The binder covered a largely helical surface of cytochrome b-c1 complex subunit 7 from Rhabditida, where leucines, alanines and aromatic rings lie beside several charged side chains. All structures and binding changes described here were computed, and none was observed experimentally.

Target sequence: MASQAASKAISFAYNGTIASTLRKFAWTNLWGGREYGLQFHDTYFEPAPEVTEALRRLNLKEPHLFDQRKIRLSRAHTLALHGEKLPKAEWTQWDQESWYLKPYLDEIEAEKKARAESSGLIPPYEMKQH

The starting design, a 69-residue minibinder: SNYSDEEALAILMELLLQMKSAIENGDERTARRVIRIAERIARRYPGVREFAEDLLHIYRMAFLRRLLQ

Structure prediction before any mutation:
């Protein structure tokens, strides 16, 4: 049942060209951030270590984007507290989405992979009687 | 193959529609079940990993009140 072809098909359907139908559907209809003027990465779970580090790097290298994120979240929090939403004309559009944490998340993932690969540099069986 | 593409789309769409219904109804139990199914599929099919991560993110936004912190 589980085949490589099935895995590739699922990845293509969700992560294919920039116009992935399923991802755009989920972003547009399920995420819930559009009505508050948010970017998708504004609502990532910050206590996750990878997200915390990505945000730290964002603040260091692109502080203007970090500051803009703070402003978007502050406005969204105020709207949510009052049970309000932006006028529909102001909702985030798909072509305005920036995916601004992706470069940093990719860096962090590559570093984790490199660290895991280097952890076996000293074979355990050679640690004794040398 | 076309068979694999059609099955992939059907599986992902069904999970998205169940999540949509769960959010509309405030049904957190169903939302958690959808996430567990997606995570189980992602363990066997690496191509599902980003989809499962997006579903988890959507769940946290809808049910853990991210904006009200």

Each step edited the incumbent, meaning the best design so far. Target residues are always marked as such, and all others belong to the binder.

## Step 1: L9V+K20S+Y45I

In the binder's first helix, L9 rested on target L22 and K20 on target L30, while loop residue Y45 had no steady partner. The prediction for the trio was that binding went sharply down. The variant could not be placed reliably on the target, and no single edit could be blamed.

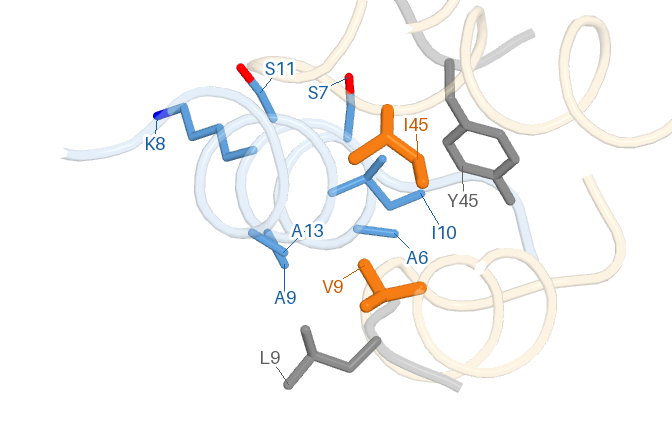
L9V and Y45I overlaid on the incumbent's pose near target A9, I10 and S11, with old side chains gray, new ones orange and target residues blue. These views use one predicted model apiece and draw its polar contacts as dashes; the text goes by what most predictions agree on, which may be fewer bonds.

## Step 2: M13W+P46E+F51L

M13 in the first helix grazed target L22, while loop residue P46 and third-helix F51 made no lasting contact. Predicted affinity after these edits stood far above the incumbent's, and all three were kept. In a shifted pose, W13 lay against target L22 and F25, L51 met target L22 and R23, and E46 stayed free. Added hydrophobic packing probably helped, though no edit was tested alone.

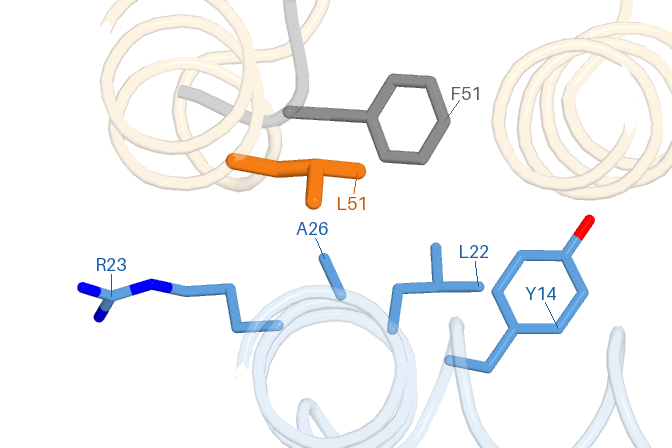
F51L beside target Y14, L22, R23 and A26.

## Step 3: K20L

K20, which leaned on target L30, was changed on its own. When K20L was introduced, the modelled complex was far weaker, with no dependable placement. Leucine is hydrophobic but shorter, branched and uncharged, so lysine's reach or its water-friendly tip may have mattered.

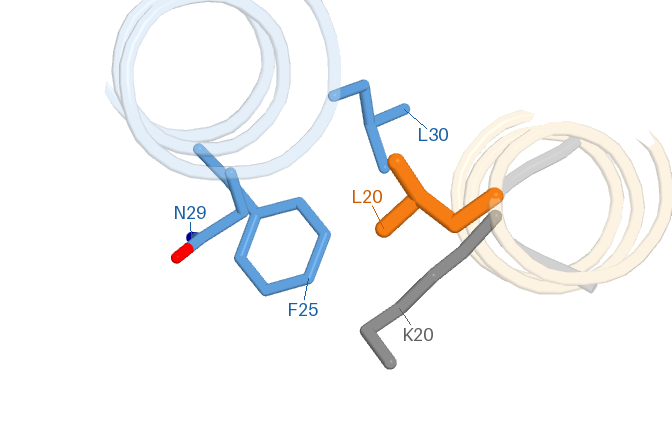
K20L overlaid on the incumbent's pose near target F25, N29 and L30.

## Step 4: E6Q

E6, early in the first helix, had no regular target partner. The computed call for E6Q was essentially flat, and the incumbent stayed. Q6 found no partner either, suggesting that the charge mattered little here.

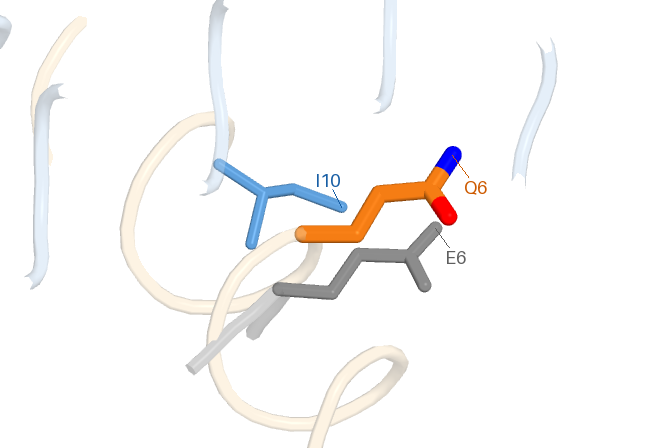
E6Q near target I10.

## Step 5: M19L+K20I+R65K

M19 and K20 both sat against target L30, while third-helix R65 skimmed target D42, T43, Y44, E46 and L73. Expected affinity afterward fell far below the incumbent's, and no credible pose emerged. Losing K20 may have been enough, given step 3.

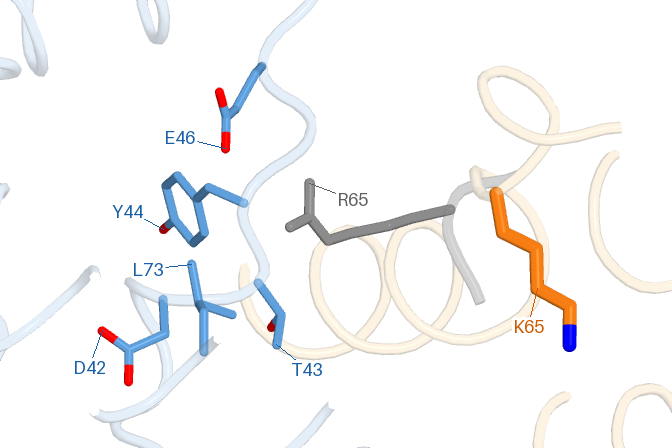
R65K overlaid on the incumbent's pose near target D42, T43, Y44, E46 and L73.

## Step 6: R49E+D54L+R60E

Along the third helix, R49 was unengaged, D54 formed a salt bridge with target R23 and touched target F40, and R60 lay on target F45. With these edits, the predicted complex was much weaker. The binder shifted, L54 met target R23, A26, W27 and F40, and neither glutamate held a contact. The lost salt bridge was a plausible cause, as were the two charge reversals.

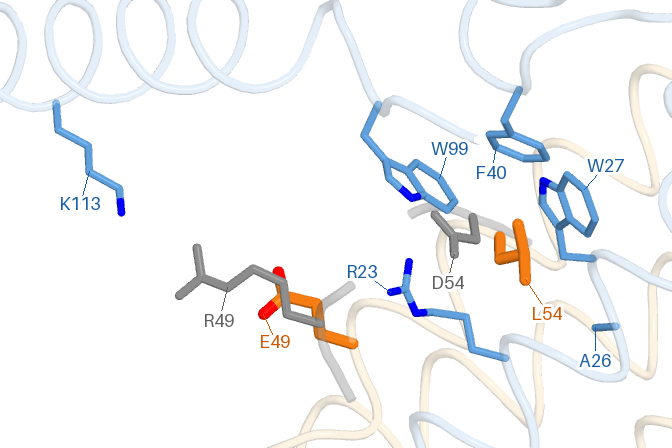
D54L and R49E with target R23, W27, F40 and K113.

## Step 7: L17Y

L17 in the first helix had no stable hold on the target. The prediction for L17Y was that binding went up, and the edit joined the incumbent. Y17 reached target F25, probably because its larger ring could span the gap and pack against another aromatic.

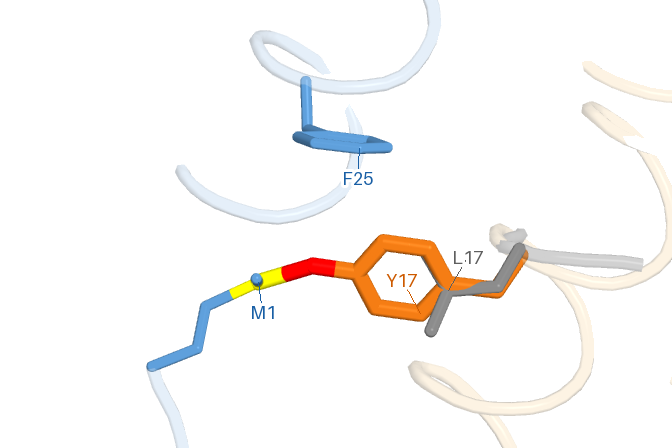
L17Y with target M1 and F25.

## Step 8: L12W+K20M+D54F

First-helix L12 touched target F12 and L22, K20 touched target L30, and D54 paired with target R23. Modelled affinity after the edits stood far below the incumbent's. No trustworthy pose remained to show whether added bulk or lost charges were responsible.

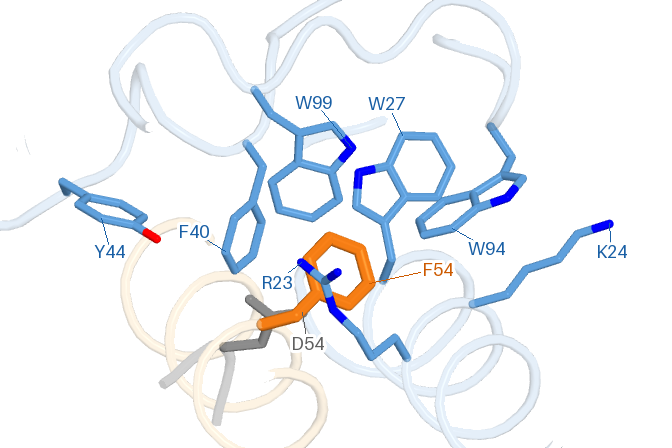
D54F overlaid on the incumbent's pose near target R23, W27, F40 and Y44.

## Step 9: E6V

E6 now brushed target A6. When E6V was introduced, the computed complex was weaker. The pose moved and V6 held no contact, leaving the cause unclear. Valine, nonpolar and a poor helix former, may suit this site less than glutamate or glutamine.

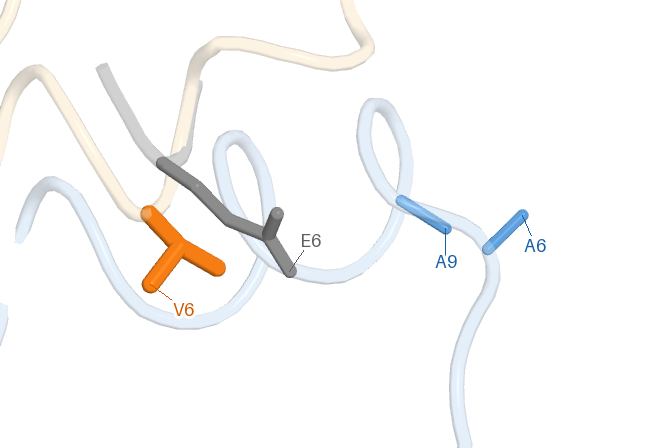
E6V near target A6 and A9.

## Step 10: L51D

L51 nestled against target L22 and R23. The call for L51D was a steep drop in predicted binding. D51 gained a salt bridge to target R23, but the binder moved: L12 left target L22, and W13 and Y17 left target F25. The new charge pair apparently could not repay the lost hydrophobic packing.

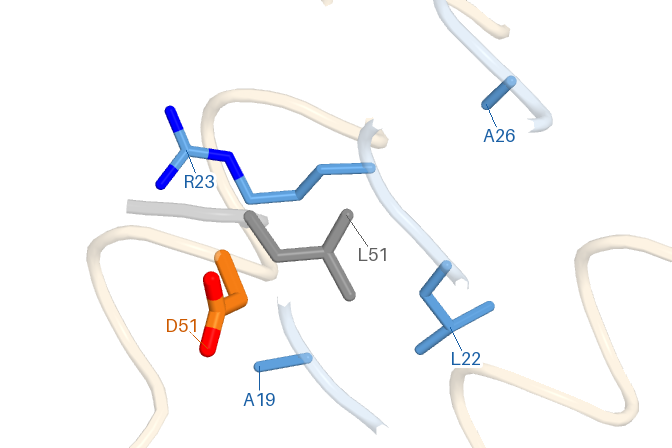
L51D among target A19, L22, R23 and A26.

## Step 11: E6Q+D54L+Q69F

E6 grazed target A6, D54 bridged to target R23, and terminal Q69 had no steady partner. Expected affinity after these edits lay far below the incumbent's. L54 packed broadly, including on target W27 and W31, and F69 reached target Y36, A76, H77 and A80. However, the shifted binder lost first-helix contacts with target F25 and L30. As in step 6, suspicion fell on the missing salt bridge, though D54L was not isolated.

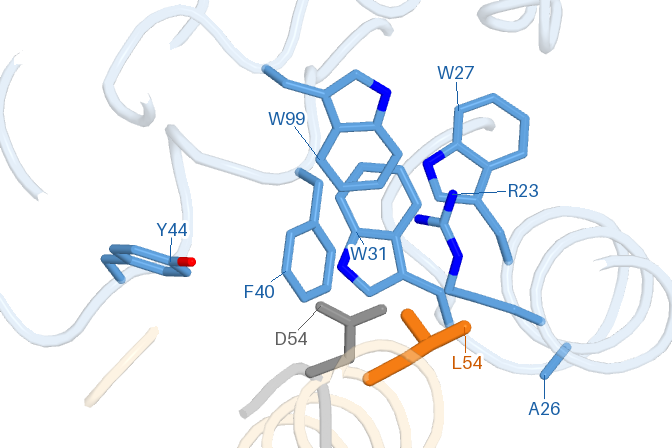
D54L among target R23, A26, W27, W31 and F40.

## Step 12: L16T

L16 in the first helix pressed on target L22, F25 and L30. With L16T, the modelled complex was tighter, and this variant became the incumbent. T16 kept target L22 and F25. As the pose adjusted, W13 traded target F25 for target T21, and L12 left target L22. A smaller side chain may have let the helix settle better, but the contacts gave no clear explanation.

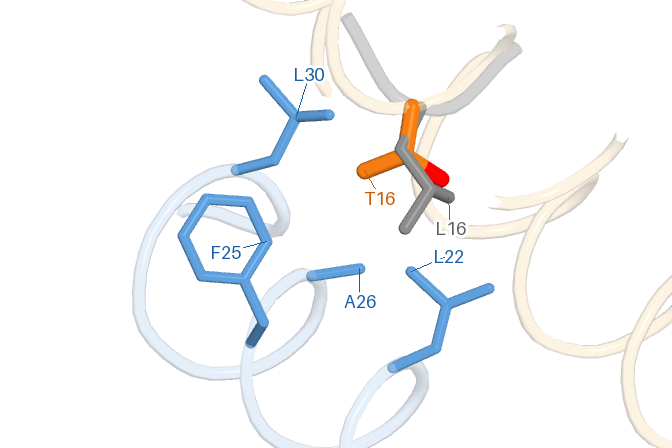
L16T facing target L22, F25, A26 and L30.

## Step 13: E6S

In the new pose, E6 again lacked a partner. The computed call for E6S was roughly flat, so it was not kept. S6 also stayed clear of the target, consistent with a site that accepts various polar residues.

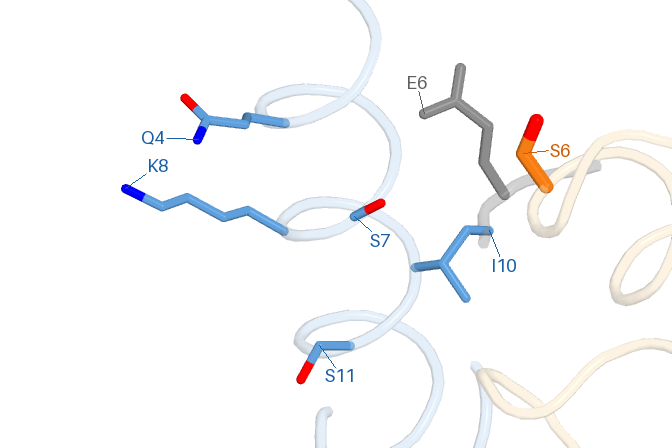
E6S near target S7, K8, I10 and S11.

## Step 14: K20L+E50D+L51F

K20 lay across target F25 and L30, third-helix E50 paired with target K102 near target D106, and L51 touched target A19 and R23. Predicted affinity afterward stood far below the incumbent's, with no reliable pose. K20L had done as much alone, so the other edits could not be judged.

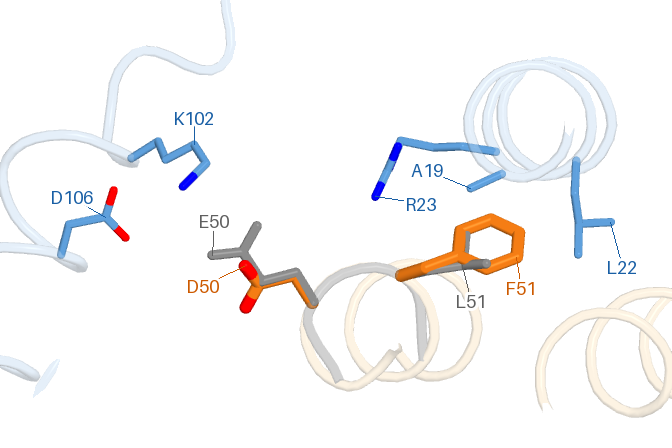
L51F and E50D overlaid on the incumbent's pose near target A19, R23, K102 and D106.

## Step 15: L51V

L51, seated on target A19 and R23, was edited alone. With L51V, the modelled complex was about as tight as before, and leucine stayed. V51 held the same partners, suggesting that a smaller aliphatic side chain could do the job.

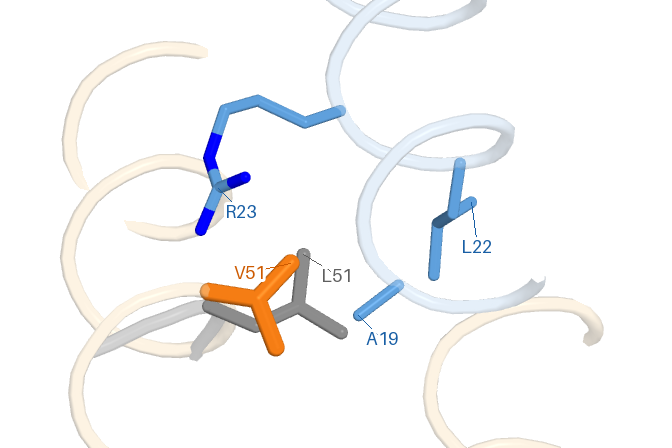
L51V beside target A19, L22 and R23.

## Step 16: H57N

H57 in the third helix fitted against target F40, T43 and Y44, hydrogen bonding to the threonine. The prediction for H57N was that binding went down. N57 kept both aromatic neighbours but lost target T43, probably because asparagine could not match the ring's reach.

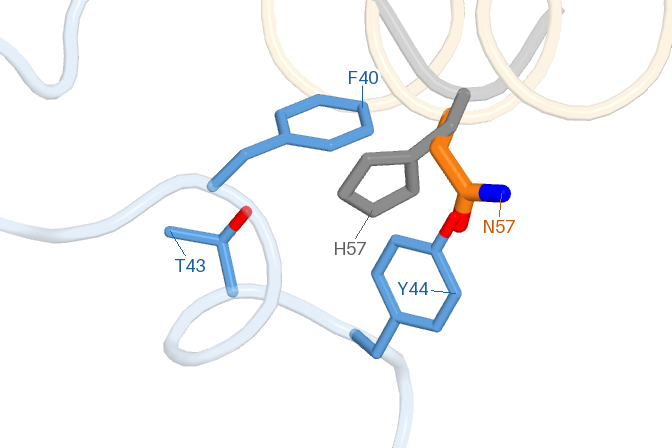
H57N with target F40, T43 and Y44.

## Step 17: E46D

Loop residue E46 made only glancing contact with target K113. Computed affinity after E46D stood about level with that of the incumbent, which was retained. The shorter D46 had no steady contact, so the original touch likely contributed little.

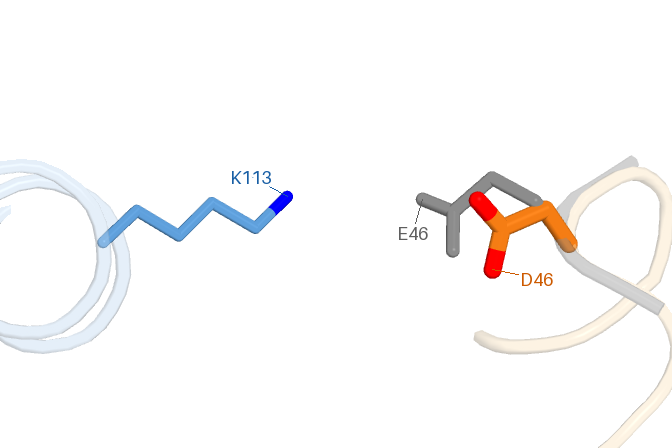
E46D near target K113.

## Step 18: D5Q

D5 in the first helix lightly touched target S11 and N15. When D5Q was introduced, the predicted complex was scarcely different in strength, and the edit was dropped. Q5 settled on target N15 while K20 lost target L30, changes that may have been minor or offsetting.

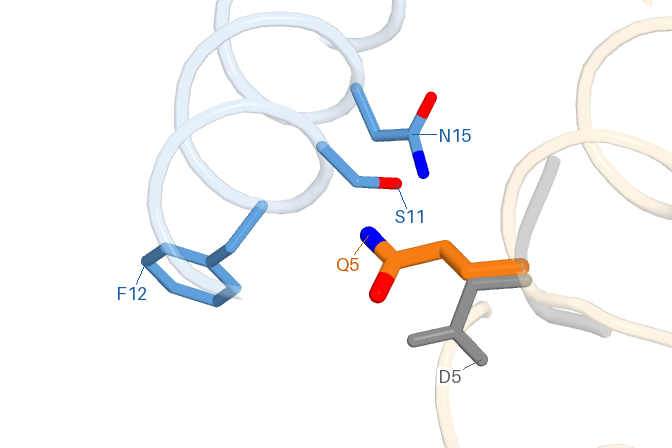
D5Q near target S11, F12 and N15.

## The best design and what the target favors

The best design came from step 12. It carried M13W+L16T+L17Y+P46E+F51L and was predicted to bind far better than the start, with a confidently modelled interface.

Its sequence: SNYSDEEALAILWELTYQMKSAIENGDERTARRVIRIAERIARRYEGVRELAEDLLHIYRMAFLRRLLQ

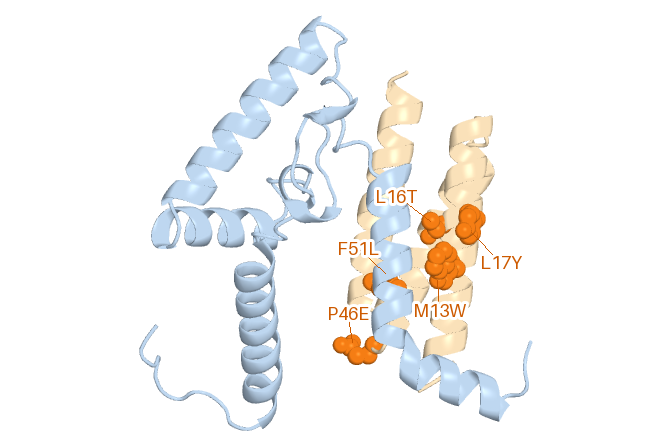
The whole final complex, with the target pale blue, the binder pale orange and side chains that differ from the start as orange spheres.

The predictions favored two binder helices sharing the target's hydrophobic face. On the first, they favored aromatics at 13 and 17, with W13 on target I18, T21 and L22 and Y17 on target F25, although W13 was never tested alone. Threonine was preferred to leucine at 16, and lysine at 20 lay across target F25 and L30.

On the third helix, they favored leucine or valine at 51 against target A19 and R23, aspartate at 54 to pair with that arginine, and histidine at 57 to hydrogen bond with target T43. The unedited I58 and M61 added hydrophobic packing around target W31, while R65 hydrogen bonded to the backbone of target L30 and W31. Peripheral positions 5, 6 and 46 tolerated the polar swaps tried singly.

The predictions argued against replacing K20, shortening H57 to asparagine, or placing aspartate at 51 or valine at 6. Hydrophobic replacements for D54 also fared badly, though they always came with other edits. New contacts at an edited site were no guarantee of better predicted binding when the first helix lost its packing.